The starting design was a helical minibinder of 92 residues that lay with its fourth helix along the target, a PIN domain-containing nucleic acid-binding protein from Gammaproteobacteria.

Target sequence: MVIRRWVVNASPLILLGKIDHLDLLFELADAVVVPRAVIGEIAAKPDGAQILHRLSRYVSYSAASDERVRREILGWDLGAGETQVIANAQLYGADRLVLDDIAARRCAMAMGFRVIGTLGVVGRAKRMGKLERAAPIIEHLRRAGLYVSEELMQRVLREVGE

Starting binder sequence: SKKDEERARIVKETLARILKAASNGDEAGGKKLVDDAVKNNKDLETIADINRGLLKIAKALLASGKDPKLGAIVTRVAFYMSDKYVDILALL

Predicted starting complex, target first:
Amino acid sequence: MVIRRWVVNASPLILLGKIDHLDLLFELADAVVVPRAVIGEIAAKPDGAQILHRLSRYVSYSAASDERVRREILGWDLGAGETQVIANAQLYGADRLVLDDIAARRCAMAMGFRVIGTLGVVGRAKRMGKLERAAPIIEHLRRAGLYVSEELMQRVLREVGE
Amino acid sequence: SKKDEERARIVKETLARILKAASNGDEAGGKKLVDDAVKNNKDLETIADINRGLLKIAKALLASGKDPKLGAIVTRVAFYMSDKYVDILALL
């Protein structure tokens, strides 16, 4: 499989949706897959319907049915959306899982998947020439609720030439 | 290549030092060695290989069950690295 299939959790979609930068996911991935459990979590948020509407306009977006969860994942006590992101990736494969929660990231990496968070999406978009400047976007994300240490933010900015 | 050999040597040496610290019960020392490795290595692939190697060692130690305290410490150091640096590693 040569396509970049990304399976995406609620937090990155909500944060990127709030700053009107869902496009960054589609600039980096060939397919953006969102499990039904994740869609339900987004829909429960005050601005969720608008985010889902914008998301649905992308040709490379698809909603995925929820899958049976392997026992090894259940022991991690993740949220429903996070569980379905990992379950989908185990069944169909994935280039990256887009996850912000520490426990979800640990589980995904222990299962052998490459993980990227919302900060990483912005950093990678800048590195791939899809953004002129990462710093203003990261500042918008922090105002939208992204928690990131100053140290980590500055290292990402340095890696992308800012 | 010469670059690949240098990377492999740095990765092996770093993992050995982390294991040595963990075998002495020095979890904080293991975490410091991780932070130093990330600070001192500009090659992201070297950092990624250290992370993958540490996770692999942690998994093997836990599966063996022969030294549960060492396995637990190495696991916590591996998760410390993953938690702190995943978005830097994702730039690859």

Along that helix, the binder's Phe79, Ser82, Asp83 and Val86 faced the target helix bearing Arg105, Arg106 and Met109. Asp83 and Asp87 of the binder formed salt bridges with target Arg106 and Arg105, respectively, and the end of the binder chain reached across to target Arg124 and Arg127. All structures and binding effects described here were computed, and none was measured in a laboratory.

The first swap was L91H, near the end of the fourth helix. Leu91 rested against target Gly123, Arg124, Glu159 and Val160, with its backbone hydrogen-bonded to Arg124 and Arg127. Compared with the starting design, predicted binding was far weaker. The variant could not be placed reliably on the target, but the likely trouble was that a flat, polar ring made a poor substitute for a branched hydrocarbon in that niche.

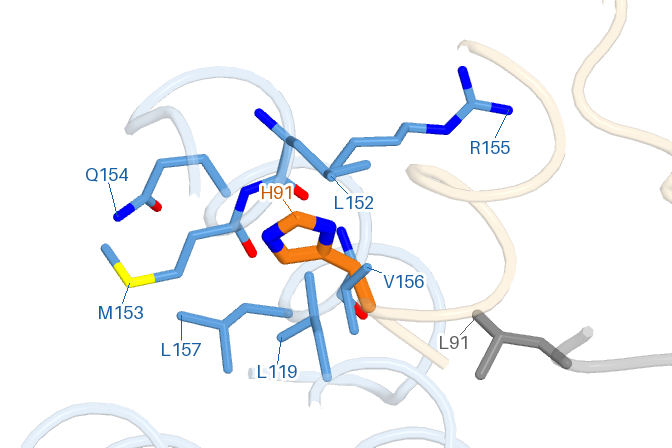
L91H overlaid on the starting pose, with the old side chain in gray, the new one in orange, and target residues including Leu119, Leu152 and Val156 in blue. In every panel, a dashed line is a polar contact in that particular model; the text follows the consensus of the predictions, so the two can differ.

One residue earlier, A90E replaced an alanine that sat against target Ile116 and made backbone hydrogen bonds to Arg96 and Arg124. Against the target, this variant was predicted to perform worse than the starting design. No dependable binding arrangement emerged. An acid might seem welcome among arginines, but the helix probably lay too close to the target here to accommodate a long, charged side chain.

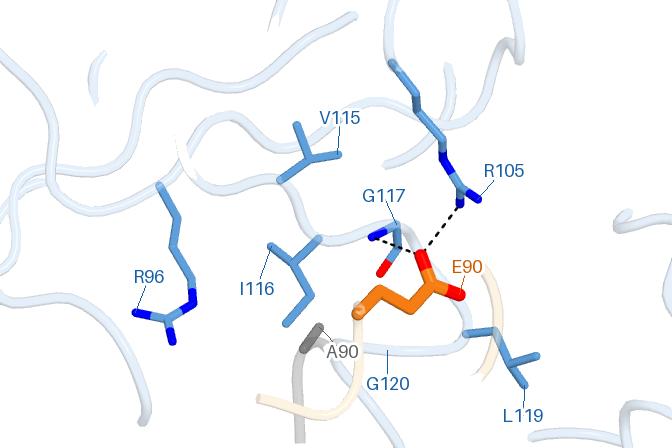
A90E with target Arg96, Arg105, Ile116 and Gly117.

I47D changed the binder's third helix, where Ile47 only grazed target Arg155. The variant lost a great deal of predicted affinity, and its position on the target became uncertain. So slight a contact did not explain the loss. The isoleucine may have helped hold the binder's own helices together, a job ill suited to aspartate, which is charged and a poor helix former.

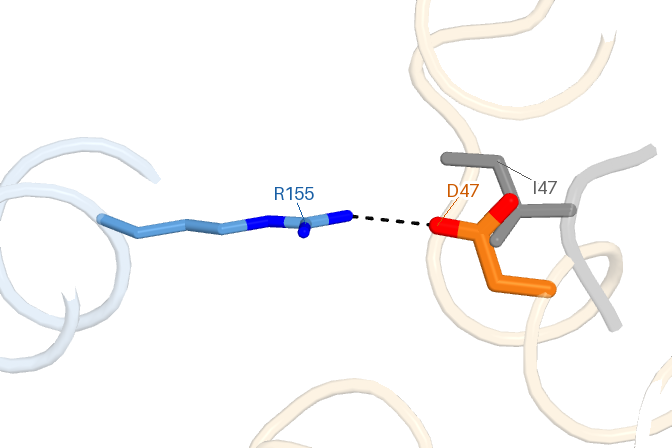
I47D beside target Arg155.

D87Y put an aromatic ring in the fourth helix. Besides pairing with target Arg105, Asp87 hydrogen-bonded to the backbone of target Gly117 and Gly120 and lay against Leu119. In this binder, the swap reduced computed binding. The complex was too uncertain to assign new contacts, but tyrosine could not have supplied the salt bridge and was probably too bulky to nestle against the target backbone.

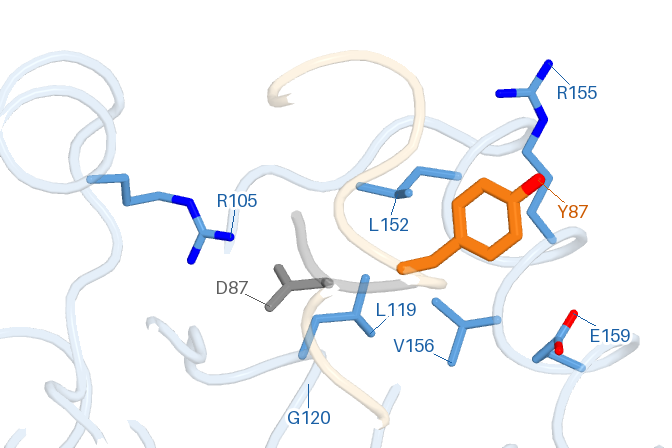
D87Y with target Arg105, Leu119, Gly120 and Leu152.

In the second helix, V38A trimmed a valine whose backbone hydrogen-bonded to target Arg155. Once it was introduced, the modelled interaction persisted at about the same strength. Ala38 had no lasting contact with the target, and the binder shifted, so that its Asp83 no longer packed against target Ile102 and Arg106, nor its Val86 against target Val115. Those contacts apparently mattered little, and the starting design remained the best so far.

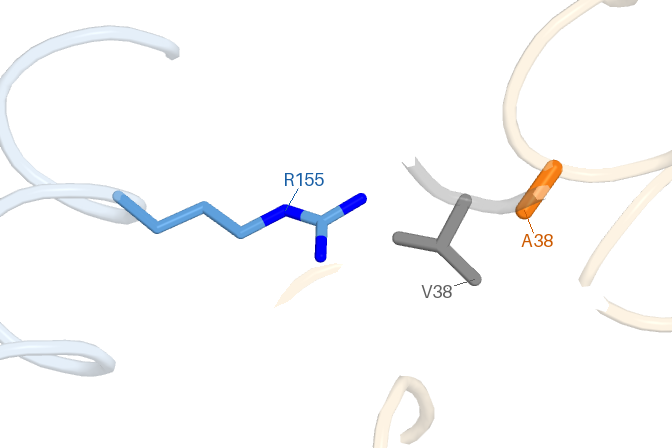
V38A beside target Arg155.

D87I returned to the aspartate that linked the binder to target Arg105 and the backbone around Gly117. Relative to the starting design, predicted binding was weaker, with no trustworthy placement of the binder. Since an aromatic and a smaller aliphatic residue had both fallen short, bulk alone seemed a less likely cause than the loss of the carboxylate's charge and hydrogen bonds.

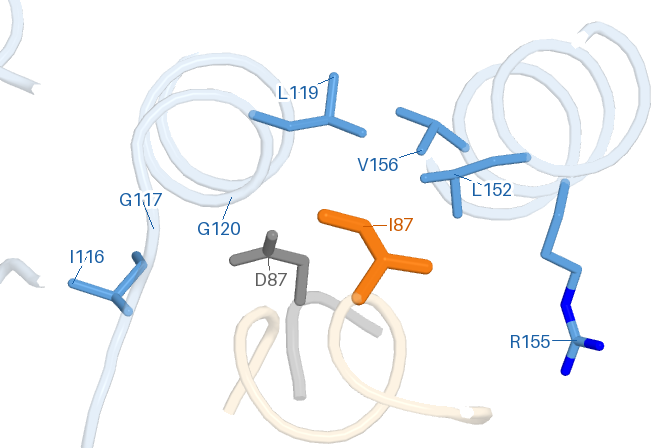
D87I with target Gly117, Leu119, Gly120 and Leu152.

K84H altered a fourth-helix lysine that just brushed target Leu152. This variant was computed to perform worse against the target than the starting design. His84 found no stable partner, binder Val86 lost touch with target Val115, and binder Asp87 gave up its packing against target Gly117 and its hydrogen bond to Gly120. The damage therefore looked indirect, perhaps because histidine, less at home in a helix than lysine, unsettled the next turn.

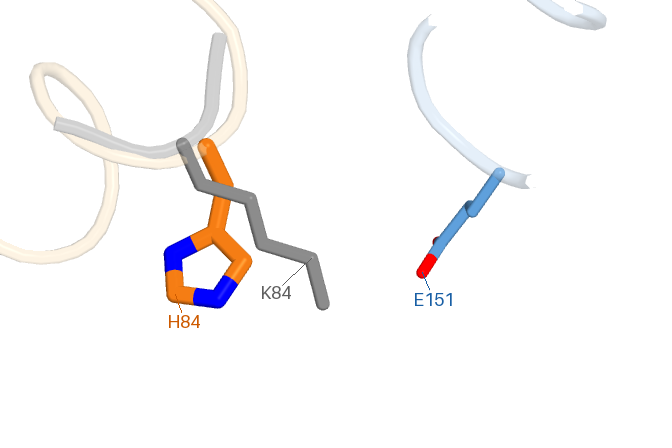
K84H near target Glu151.

L91D placed an acid where the binder's leucine had fitted among target Gly123, Arg124, Glu159 and Val160. The variant's predicted affinity fell steeply, and no convincing complex was obtained. Repulsion from target Glu159 may have contributed, but histidine had also been very costly here. The simpler reading of both swaps was that this position needed a hydrophobic side chain.

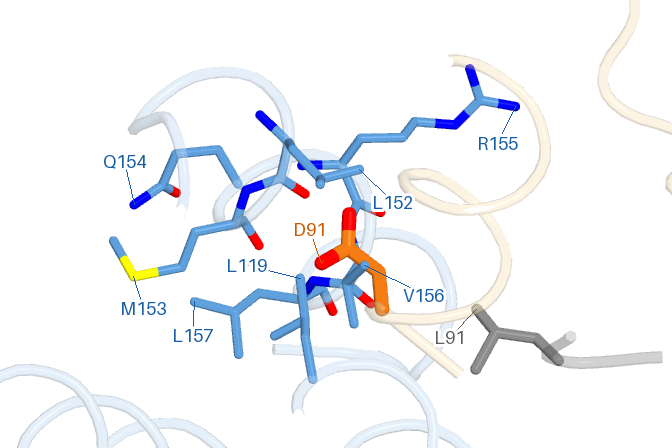
L91D overlaid on the starting pose, with target Leu119, Leu152, Arg155 and Val156.

L92V shortened the binder's C-terminal residue, just beyond the fourth helix, whose backbone hydrogen-bonded to target Arg124. In this binder, the swap boosted predicted binding, and the variant became the best design so far. Val92 only skimmed target Arg96, Arg114, Arg124 and Arg127. Meanwhile, binder Val38 lost its hydrogen bond to target Arg155, and binder Asp83 its packing against target Ile102 and Arg106. These contacts did not account for the gain, though a smaller terminal residue may have let the helix end settle more easily.

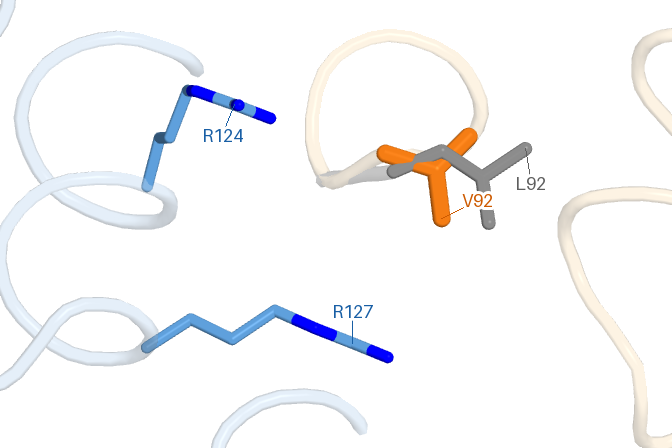
L92V with target Arg124 and Arg127.

With Val92 carried forward, I88E replaced a fourth-helix isoleucine that now leaned on target Arg155 and Val156. Once the glutamate was in, the predicted interaction weakened sharply, and the binder had no well-defined seat. A salt bridge to the arginine was conceivable, but the isoleucine had probably been covering its hydrocarbon stem and the neighboring valine, a surface on which burying a charge would be expensive.

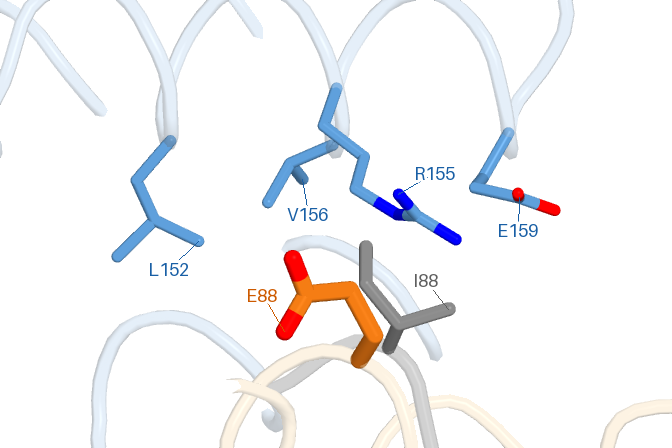
I88E with target Leu152, Arg155, Val156 and Glu159.

Earlier in the same helix, S82I replaced a serine that by then made only glancing contact with target Met109. Set against the best design so far, predicted binding was far stronger. Ile82 packed against target Arg106 and Met109, plausibly filling a nonpolar space that the small, polar serine had left open.

The binder also moved. Its Val38 and Asn41 gained backbone hydrogen bonds to target Arg155, while its Asp43 came near the like charge of target Glu159. Binder Leu55, Phe79 and Ile88 lost their packing against target Met109, Arg106 and Arg155, respectively. The gain may thus have reflected the new seating as well as the new side chain. Ile82 was kept alongside Val92.

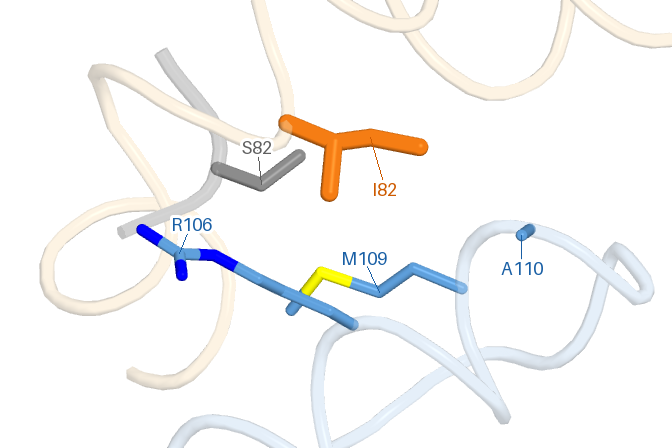
S82I with target Arg106, Met109 and Ala110.

In the third helix, L55V shortened a leucine that lay in light contact with target Met109 and Ala110. Against the target, this variant was predicted to perform better than the best design so far, and Val55 was carried forward. The valine brushed the same residues and also target Gly112, while binder Val38 again lost its hydrogen bond to target Arg155. Such small changes offered no clear explanation, although a shorter side chain may have fitted better now that binder Ile82 also lay against Met109.

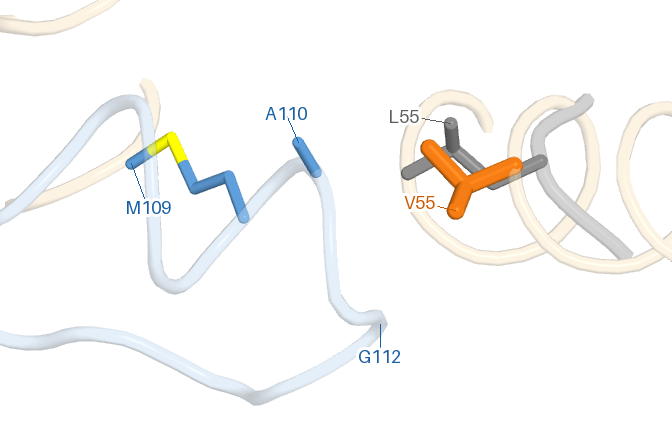
L55V with target Met109, Ala110 and Gly112.

A48V enlarged a third-helix alanine that had no consistent contact with the target. The variant kept roughly the same predicted affinity and was not adopted. Val48 likewise stayed clear of the target. A salt bridge appeared between binder Glu45 and target Arg114, but such pairs often add little when exposed to water, which may have been the case here.

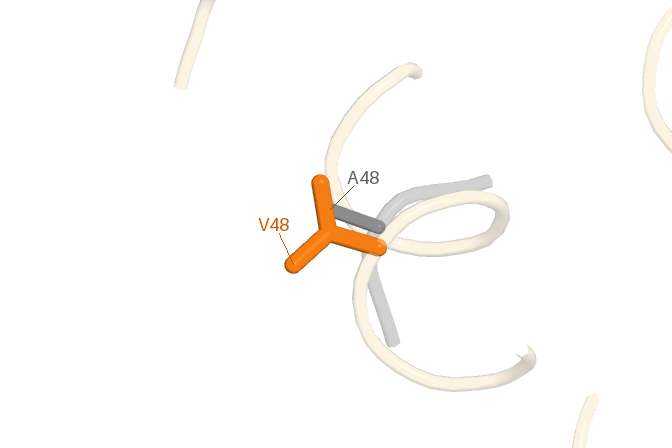
A48V on the binder, with no target residue near enough to be shown.

L89T changed a fourth-helix leucine that pressed against target Met109. In this binder, the swap reduced modelled binding. Thr89 made only faint contact with target Met109 and Val115, and a backbone hydrogen bond gained between binder Leu91 and target Arg127 evidently did not compensate. The shorter, more polar threonine probably left the methionine less well covered.

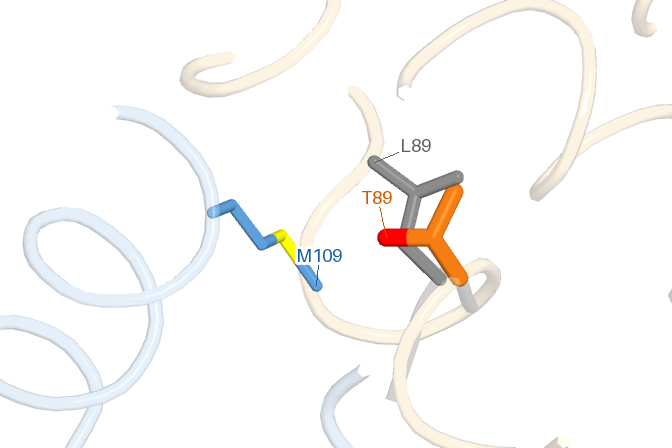
L89T beside target Met109.

F79L removed the ring of a fourth-helix phenylalanine that now rested on target Ala110. With leucine introduced, the predicted interaction persisted essentially unaltered, and Phe79 stayed in the design. Leu79 scarcely reached that alanine, which suggested that close aromatic packing at this edge of the interface contributed little.

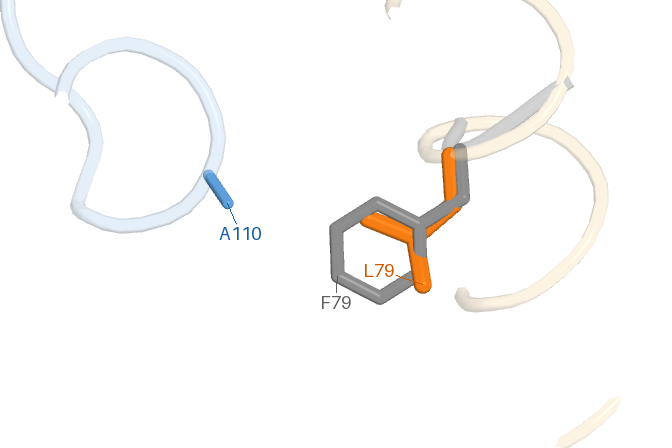
F79L beside target Ala110.

K59F replaced a third-helix lysine that hydrogen-bonded to the backbone of target Met111. Compared with the best design so far, computed binding was about equivalent, so the lysine was retained. Phe59 lay against that same methionine, apparently exchanging a polar contact for a nonpolar one of similar worth.

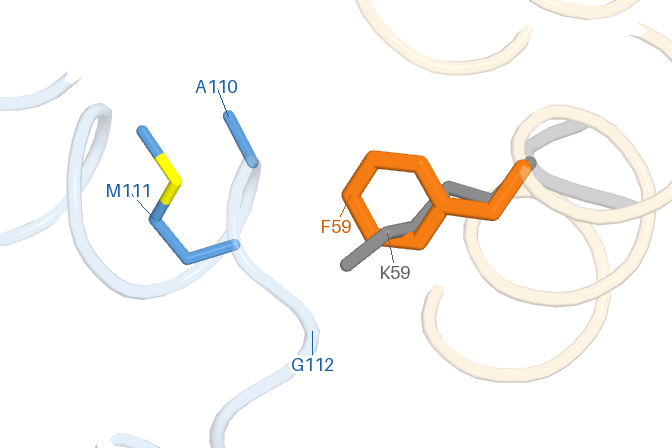
K59F with target Ala110, Met111 and Gly112.

N41Y fell in the loop between the binder's second and third helices, where Asn41 made a backbone hydrogen bond to target Arg155. Against the target, the variant was predicted to perform on par with the best design so far, and it was not carried forward. Tyr41 merely grazed the arginine, so the lost hydrogen bond seemed dispensable, much as the one from binder Val38 had been.

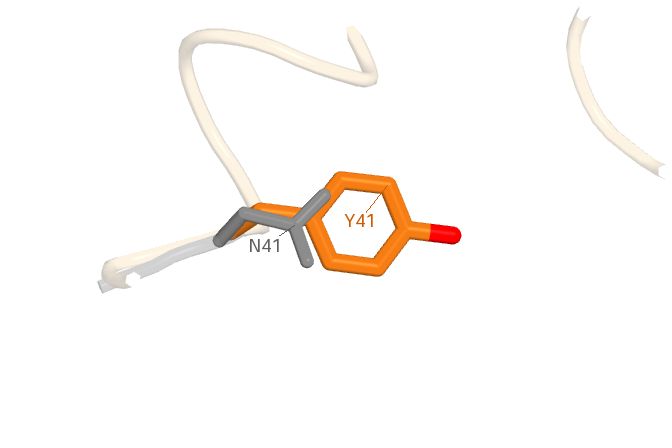
N41Y on the binder, with no target residue close enough to be drawn.

The best design overall combined L55V, S82I and L92V. It was predicted to bind far better than the starting design, and its interface was modelled with confidence.

Final binder sequence: SKKDEERARIVKETLARILKAASNGDEAGGKKLVDDAVKNNKDLETIADINRGLVKIAKALLASGKDPKLGAIVTRVAFYMIDKYVDILALV

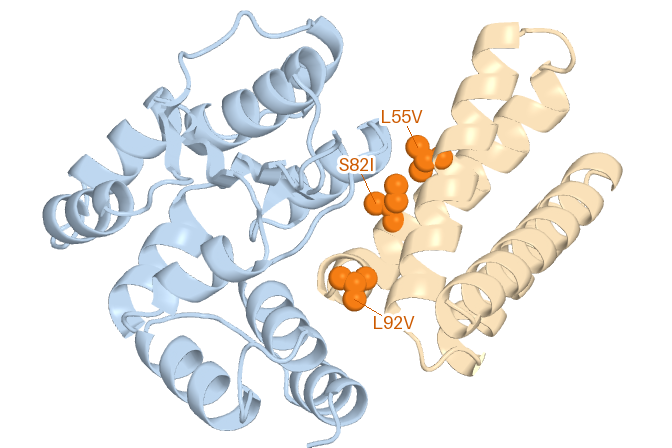
The whole final complex, with the target in pale blue, the binder in pale orange, and the changed side chains Val55, Ile82 and Val92 as orange spheres.

Taken together, the predictions favored a binder whose fourth helix covered two nonpolar patches and offered acids to the arginines beside them. Around target Met109, they called for substantial aliphatic side chains at binder positions 82 and 89, with Val86 packed between them. At the other patch, binder Leu91 ended up against target Leu119, Leu152 and Val156, and hydrophobic residues were strongly preferred at both 91 and 88. Binder Asp87 did best as an acid facing target Arg105, and the small Ala90 suited the close approach to the target backbone at Gly117. Binder Asp83 also paired with target Arg106, though it was never varied.

Around this core, the predictions preferred valine to leucine at binder positions 55 and 92 and were indifferent to the swaps tried at 38, 41, 48, 59 and 79. They argued against polar or charged replacements for binder Ile47, Ile88, Leu89 and Leu91, against giving up the carboxylate at 87, and against histidine at 84 or glutamate at 90. Although this face of the target was rich in arginine, every acid put in place of a nonpolar binder residue lowered predicted binding.